The starting design was an 84-residue helical minibinder against the DNA-binding protein HU from Bacteroidales. Its first and fourth helices lay against a mostly helical face of the target, with the fourth also reaching a neighbouring strand. All structures and binding effects were computed, and none was measured experimentally.

Target sequence: MTNQELIAALAKRLSWTQRQTSEVLEATVSIINSNLEENNSVNIQGFGLFETKKKAERISVNPVSKQRFLVPPKITLSFRPGQTIKENLKKLEINE

Starting binder sequence: LVKRKIRKLIRIFKRLAKTQPKPFRRLIERTVKMLEDIVKGKASKKKVERFQEKNNKEAAKGSEELRDLNAFLNIAIFAAFAAQ

Backbone model:
Amino acid sequence: MTNQELIAALAKRLSWTQRQTSEVLEATVSIINSNLEENNSVNIQGFGLFETKKKAERISVNPVSKQRFLVPPKITLSFRPGQTIKENLKKLEINE
Amino acid sequence: LVKRKIRKLIRIFKRLAKTQPKPFRRLIERTVKMLEDIVKGKASKKKVERFQEKNNKEAAKGSEELRDLNAFLNIAIFAAFAAQ
Repeated sequence: MTNQELIAALAKRLSWTQRQTSEVLEATVSIINSNLEENNSVNIQGFGLFETKKKAERISVNPVSKQRFLVPPKITLSFRPGQTIKENLKKLEINE
Repeated sequence: LVKRKIRKLIRIFKRLAKTQPKPFRRLIERTVKMLEDIVKGKASKKKVERFQEKNNKEAAKGSEELRDLNAFLNIAIFAAFAAQ
């Protein structure tokens, strides 16, 4: 499902215009992104925890050439599913 | 700044609420008030939970579309409150 398809589906479901839906969705996502950029975790009850991890600079080795190279530091996003969604997914597997 | 992004969402919801039928408008307007409290630093975890319980109870009595709106409004509140 593309972003545009999601917007169309939500707009139809909520009886909103696609513009209204896009504005609300973009604003909500922007708040989540800004929290993560500020190193705040975002817990969405019933779904899970979004958090950022900072990975330090390190030295790695090319397995073919055996040359050492520098891996620059980076920030990665991590998602931890909550108990509710884990339980619901288990129910789907059992019922299928 | 997260507060600036929250204020943008507040403006969007206020504009949206003006065109919504009464049950949708009521949920949106309560959500705006909670978001304003969050921005002002006046929201506690208990206050947010009470707000959500009230909206959840009203949405449960309404249409499926009202329940879907409520679920989305809860996500917006969780996202905003994360900065607290």

Each variant was made from the running best and compared with it. Replacements were carried forward only where stated.

The first variant had tryptophan in place of Phe13, a first-helix residue that rested against target Val24. Predicted binding was reduced. No reliable bound arrangement emerged, so crowding by the larger ring was only a possible explanation.

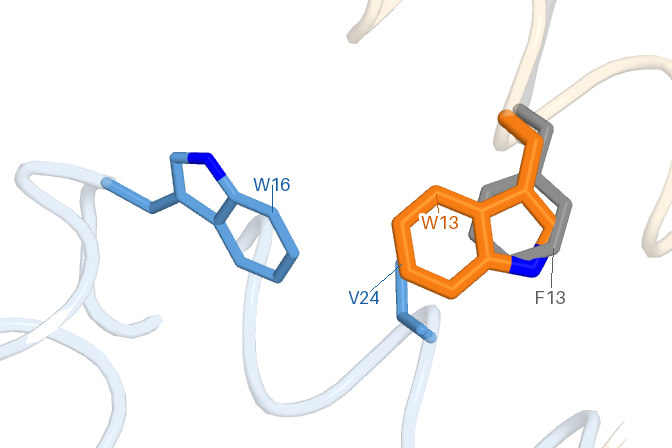
Tryptophan in place of binder Phe13 near target Trp16 and Val24, with the old side chain gray, the new one orange and target residues blue. In every panel, a dashed line is a polar contact in that particular model; only those that persist from model to model count as bonds in the text.

Phenylalanine was put in place of Arg15, which formed a salt bridge from the first helix to target Glu23. This variant came out behind in the prediction. Its placement on the target was uncertain, but a neutral ring could not have preserved the charge pair, which likely mattered.

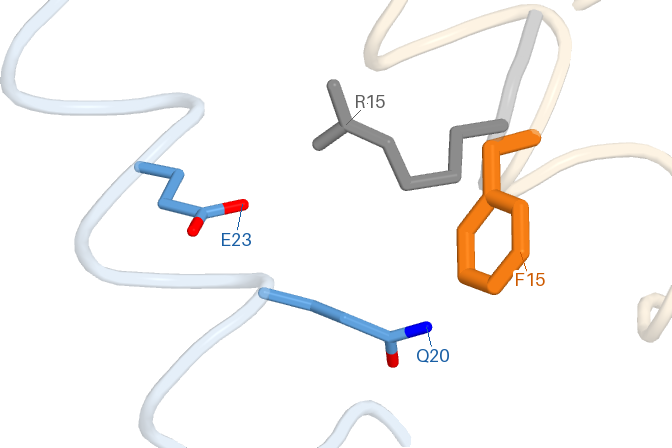
Phenylalanine in place of binder Arg15, with target Gln20 and Glu23.

On the fourth helix, arginine went in place of Glu65, which only grazed target Arg13 and Leu14. Predicted binding improved, and the variant became the running best. Arg65 lay along target Arg13, Leu14 and Ser15 and hydrogen-bonded to the serine. Its length and hydrogen-bond donors probably suited this spot, where a target helix gave way to a loop.

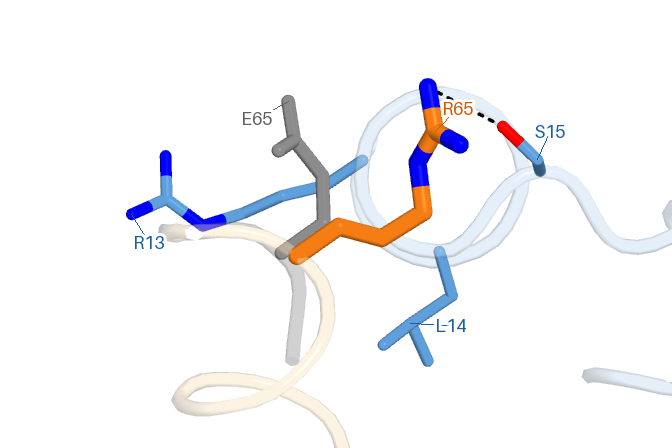
Arginine in place of binder Glu65, with target Arg13, Leu14 and Ser15.

Farther along that helix, asparagine was tried in place of Phe78, whose ring lay against target Ile44 and Gln45. The result was a predicted gain, and Asn78 was carried forward. It made only faint contact with target Asn43 and Gln45. Elsewhere, binder Thr19 gained a hydrogen bond to target Gln20, and binder Arg65 switched its bond from target Ser15 to the backbone of target Leu14. A small polar residue may have suited the partly polar strand end better than a bulky ring.

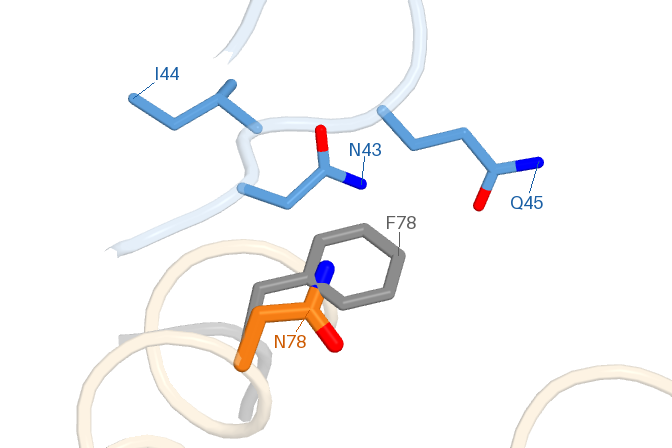
Asparagine in place of binder Phe78, with target Asn43, Ile44 and Gln45.

The next variant combined tryptophan in place of Phe72, which contacted target Trp16 and Val24, with tyrosine in place of Ala80, which brushed target Ile31. Predicted binding was much weaker. Trp72 reached target Leu10, Leu14, Trp16, Val24 and Leu25 and hydrogen-bonded to target Thr28, while Tyr80 found no lasting partner. Binder Ala79 and Ala82 lost contact with target Ile32 and Val42, respectively. Added bulk may have displaced the end of the fourth helix, although neither replacement could be blamed alone.

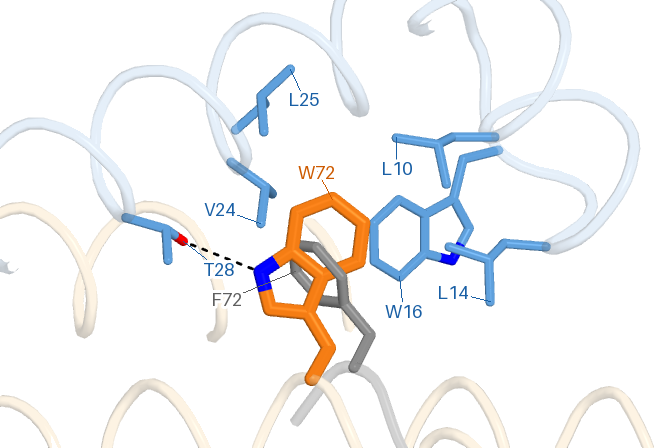
Tryptophan in place of binder Phe72, with target Leu10, Leu14, Trp16, Val24, Leu25 and Thr28.

Leucine in place of Lys5 was paired with alanine in place of Arg65. The lysine had hydrogen-bonded to target Ser30 and Ser34, and the arginine had engaged target Leu14 and Ser15. A large predicted loss followed. The complex could not be modelled with confidence. Removing polar anchors from both contacting helices was a plausible cause, but their separate shares were unknown.

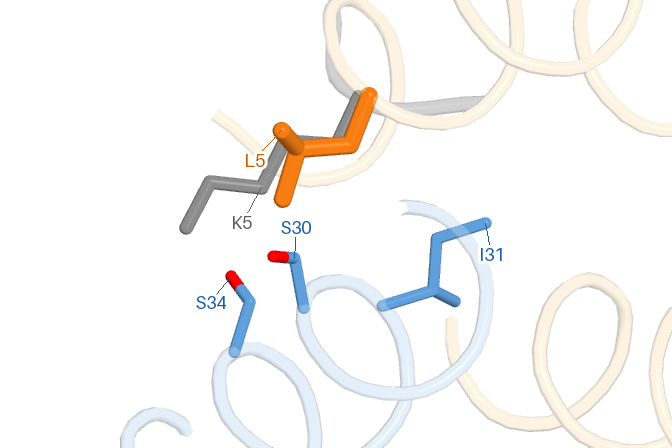
Leucine in place of binder Lys5, with target Ser30, Ile31 and Ser34.

Glutamate was introduced in place of Ile12, which sat against target Glu23 and Val24. The variant underperformed in silico. Glu12 stayed beside target Glu23, bringing two negative charges together, and binder Arg15 came near the similarly positive target Arg19. Repulsion and the loss of nonpolar contact with the valine probably both contributed.

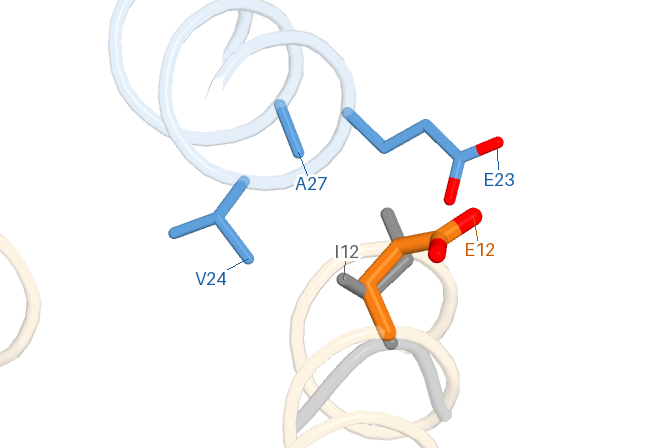
Glutamate in place of binder Ile12, with target Glu23, Val24 and Ala27.

Aspartate went in place of Asn78, which only skimmed target Asn43 and Gln45. This variant came out ahead in the prediction and became the running best. Asp78 settled against target Ile44 and Gln45, hydrogen-bonding to both the backbone and side chain of the glutamine, which also gained a bond from binder Gln52. With size nearly constant, the likely advantage was the carboxylate's strength as a hydrogen-bond acceptor.

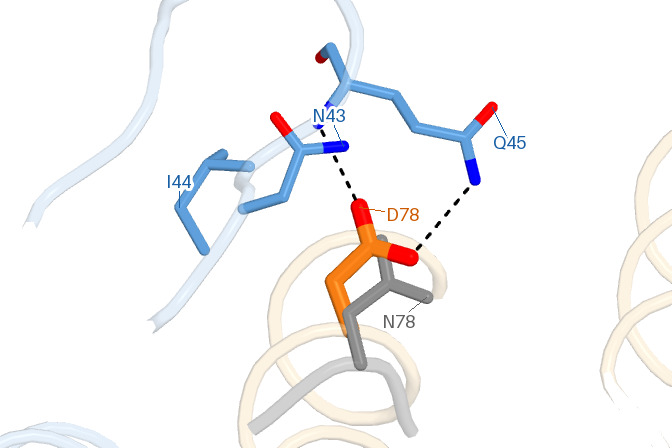
Aspartate in place of binder Asn78, with target Asn43, Ile44 and Gln45.

Another variant carried tyrosine in place of Glu64, a salt-bridge partner of target Arg13, and threonine in place of Asp78, which bonded to target Gln45. Together they reduced predicted binding. Tyr64 made no persistent contact, Thr78 scarcely reached target Asn43, and binder Gln52 lost its bond to target Gln45. Giving up either acidic group could have explained the result.

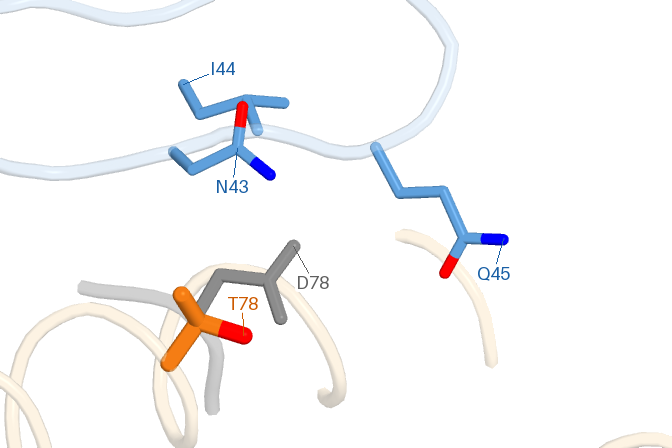
Threonine in place of binder Asp78, with target Asn43, Ile44 and Gln45.

Proline was put in place of Ala79, which touched target Ile32 and made a backbone hydrogen bond to target Asn35. The variant fell far behind in the prediction. Pro79 kept both interactions and added target Val42, but binder Val2 and Ala82 lost contact with target Asn35. Proline lacks the amide hydrogen used in helical bonding, so it probably strained the fourth helix.

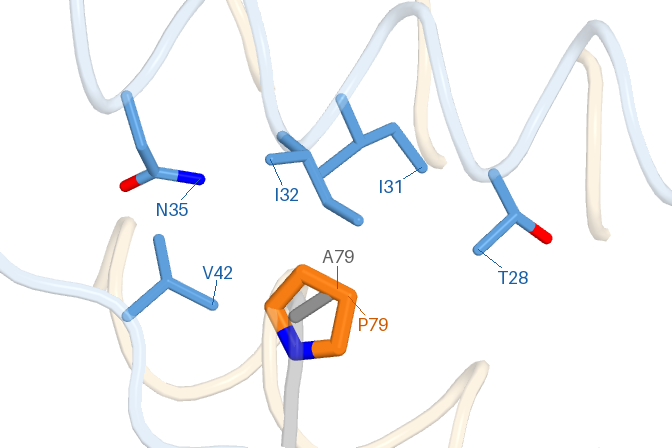
Proline in place of binder Ala79, with target Ile32, Asn35, Val42 and nearby residues.

Glutamate in place of Ile6 was combined with leucine in place of Ala80. The isoleucine had packed against target Ile31, which the alanine hardly reached. Predicted binding was weaker. Both new residues met that side chain only lightly, binder Val2 lost contact with target Ser34 and Asn35, and binder Lys5 lost its bond to target Ser30. A charge facing a hydrophobic patch may have loosened the first helix, though a contribution from Leu80 could not be excluded.

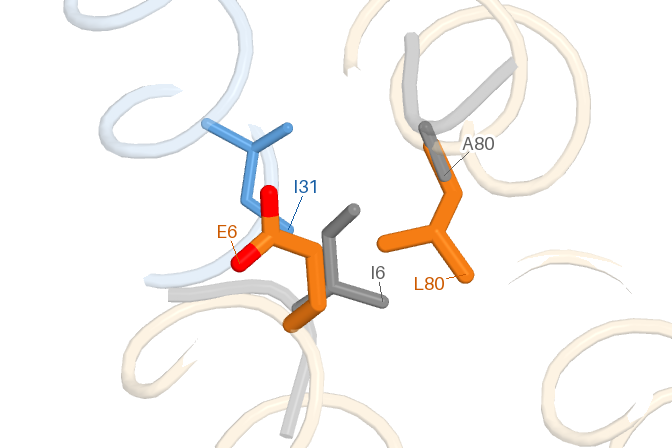
Glutamate in place of binder Ile6 and leucine in place of binder Ala80, with target Ile31.

Isoleucine was tried in place of Leu16, which leaned on target Trp16 and Gln20. Predicted binding was essentially unchanged, and leucine was retained. Ile16 kept the same partners amid small gains and losses nearby, suggesting that either branching pattern could cover this surface.

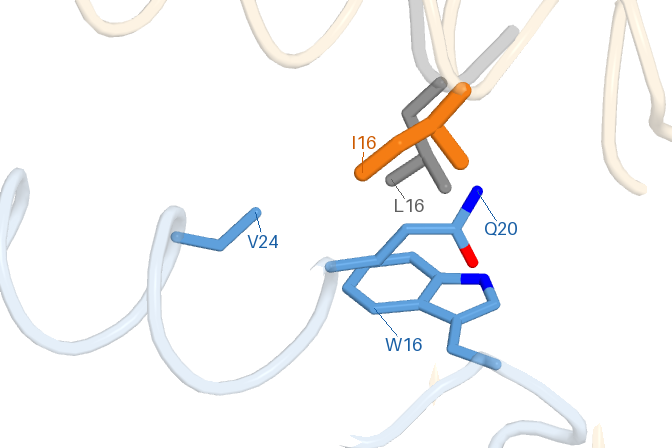
Isoleucine in place of binder Leu16, with target Trp16, Gln20 and Val24.

Serine in place of Leu1, which glanced off target Glu38, accompanied leucine in place of Phe72, then in contact with target Val24 and Leu25. The variant outperformed the running best in silico, and both replacements were kept. Ser1 remained at the margin, Leu72 rested on target Trp16, and binder Ala79 regained contact with target Ile31. A smaller residue at position 72 may have let the fourth helix seat better, but its effect was not separated from that of the serine.

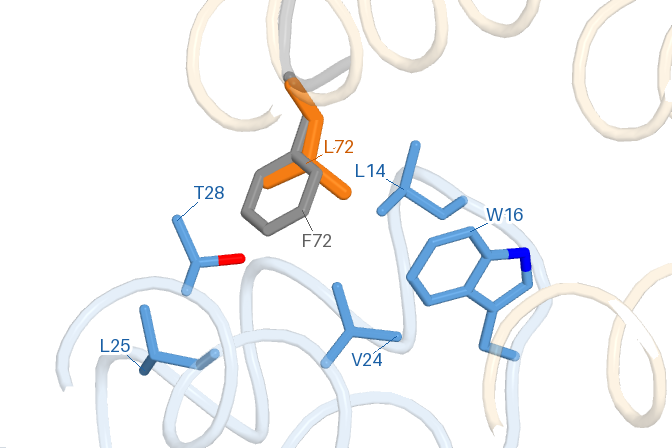
Leucine in place of binder Phe72, with target Leu14, Trp16, Val24, Leu25 and Thr28.

Tyrosine went in place of Ile12, still adjoining target Glu23 and Val24. The two designs came out about level in the prediction, so isoleucine stayed. Tyr12 contacted target Glu23 and Ala27. Considered alongside glutamate, this suggested that the position tolerated bulk more readily than negative charge.

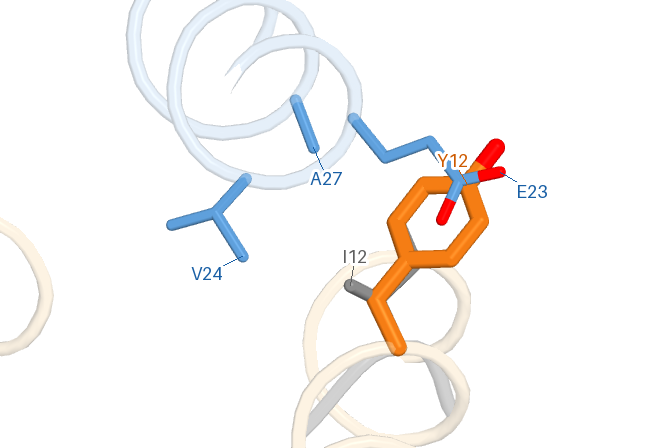
Tyrosine in place of binder Ile12, with target Glu23, Val24 and Ala27.

Lysine in place of Arg65, which bonded to the backbone of target Leu14, was paired with leucine in place of Ala79, which met target Ile31, Ile32 and Asn35. The outcome was a predicted loss. Lys65 bonded to target Ser15 instead. Leu79 kept the alanine's partners, but binder Gln52 and Asp78 each lost a hydrogen bond to target Gln45. The leucine may have crowded that network, or the lysine may have gripped less well than arginine.

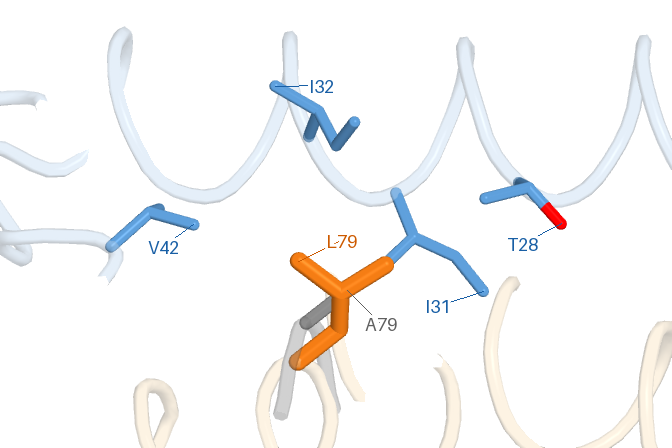
Leucine in place of binder Ala79, with target Thr28, Ile31, Ile32 and Val42.

Leucine alone was then put in place of Arg65, the partner of target Leu14 and Ser15. Predicted binding was reduced. Leu65 touched target Leu14 but could not donate a side-chain hydrogen bond to its backbone, implying that nonpolar contact supplied only part of the arginine's benefit.

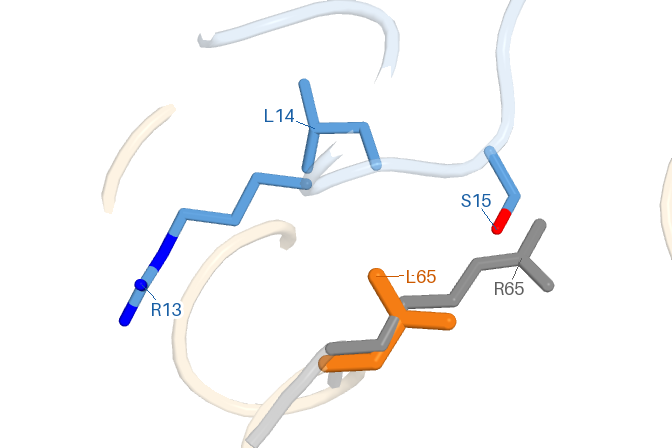
Leucine in place of binder Arg65, with target Arg13, Leu14 and Ser15.

On the third helix, methionine was introduced in place of Gln52, which hydrogen-bonded to target Gln45. The prediction showed no clear difference, and glutamine remained. Met52 made only slight contact with that residue, so this particular bond appeared dispensable.

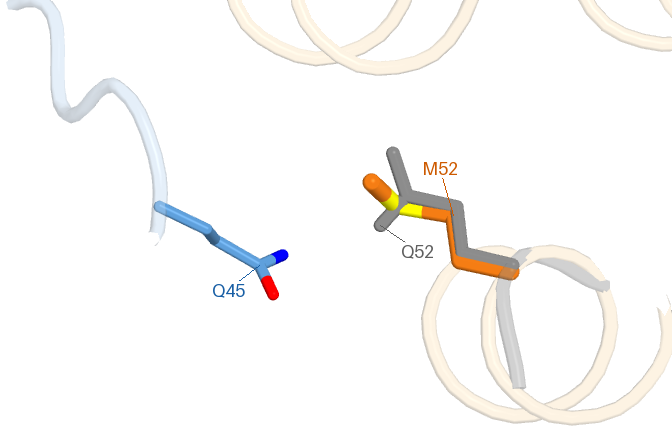
Methionine in place of binder Gln52, with target Gln45.

Leucine was tried in place of Ile75, which abutted target Ile44. The variant roughly matched the running best in silico and was not adopted. Leu75 kept that contact and added target Thr28, while binder Thr19 lost its bond to target Gln20 and binder Asp78 packed less closely with target Gln45. These small shifts may have cancelled out.

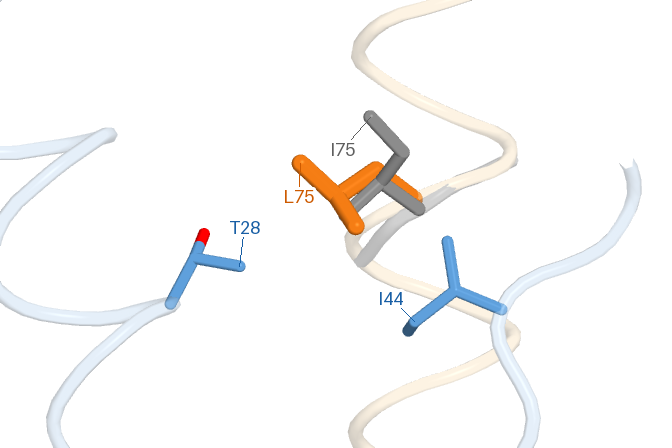
Leucine in place of binder Ile75, with target Thr28 and Ile44.

The overall best design carried Ser1, Arg65, Leu72 and Asp78. Its predicted binding was much stronger than that of the start, and its interface was modelled with confidence.

Final binder sequence: SVKRKIRKLIRIFKRLAKTQPKPFRRLIERTVKMLEDIVKGKASKKKVERFQEKNNKEAAKGSERLRDLNALLNIAIDAAFAAQ

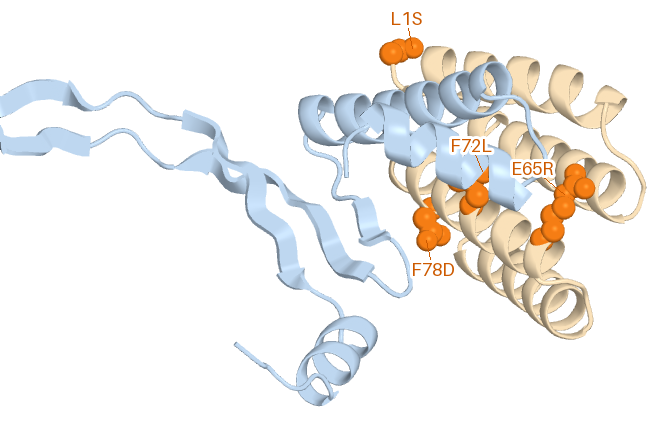
The whole final complex, with the target pale blue, the binder pale orange and side chains that differ from the start as orange spheres.

Overall, the predictions favored a hydrophobic centre of moderately sized side chains, bordered by polar anchors. On the binder's first helix, Ile6, Leu9, Ile12, Phe13 and Leu16 covered target Trp16, Val24, Ala27 and Ile31. Beside them, binder Lys5 donated hydrogen bonds to target Ser30 and Ser34, and binder Arg15 paired with target Glu23. On the fourth helix, the favored pattern was acids at 64 and 68 facing target Arg13, arginine at 65 reaching the backbone of target Leu14, and aspartate at 78 bonding to target Gln45. Aliphatic residues at 69, 72 and 75 and a small alanine at 79 completed that face, while positions 12, 16, 52 and 75 allowed some latitude.

The predictions disfavored tryptophan at binder position 13, negative charge at 12, proline at 79 and removal of arginine from 15 or 65. Paired replacements argued, less directly, against an acid at 6, extra bulk at 72, 79 or 80, and loss of the polar anchors at 5, 64 and 78.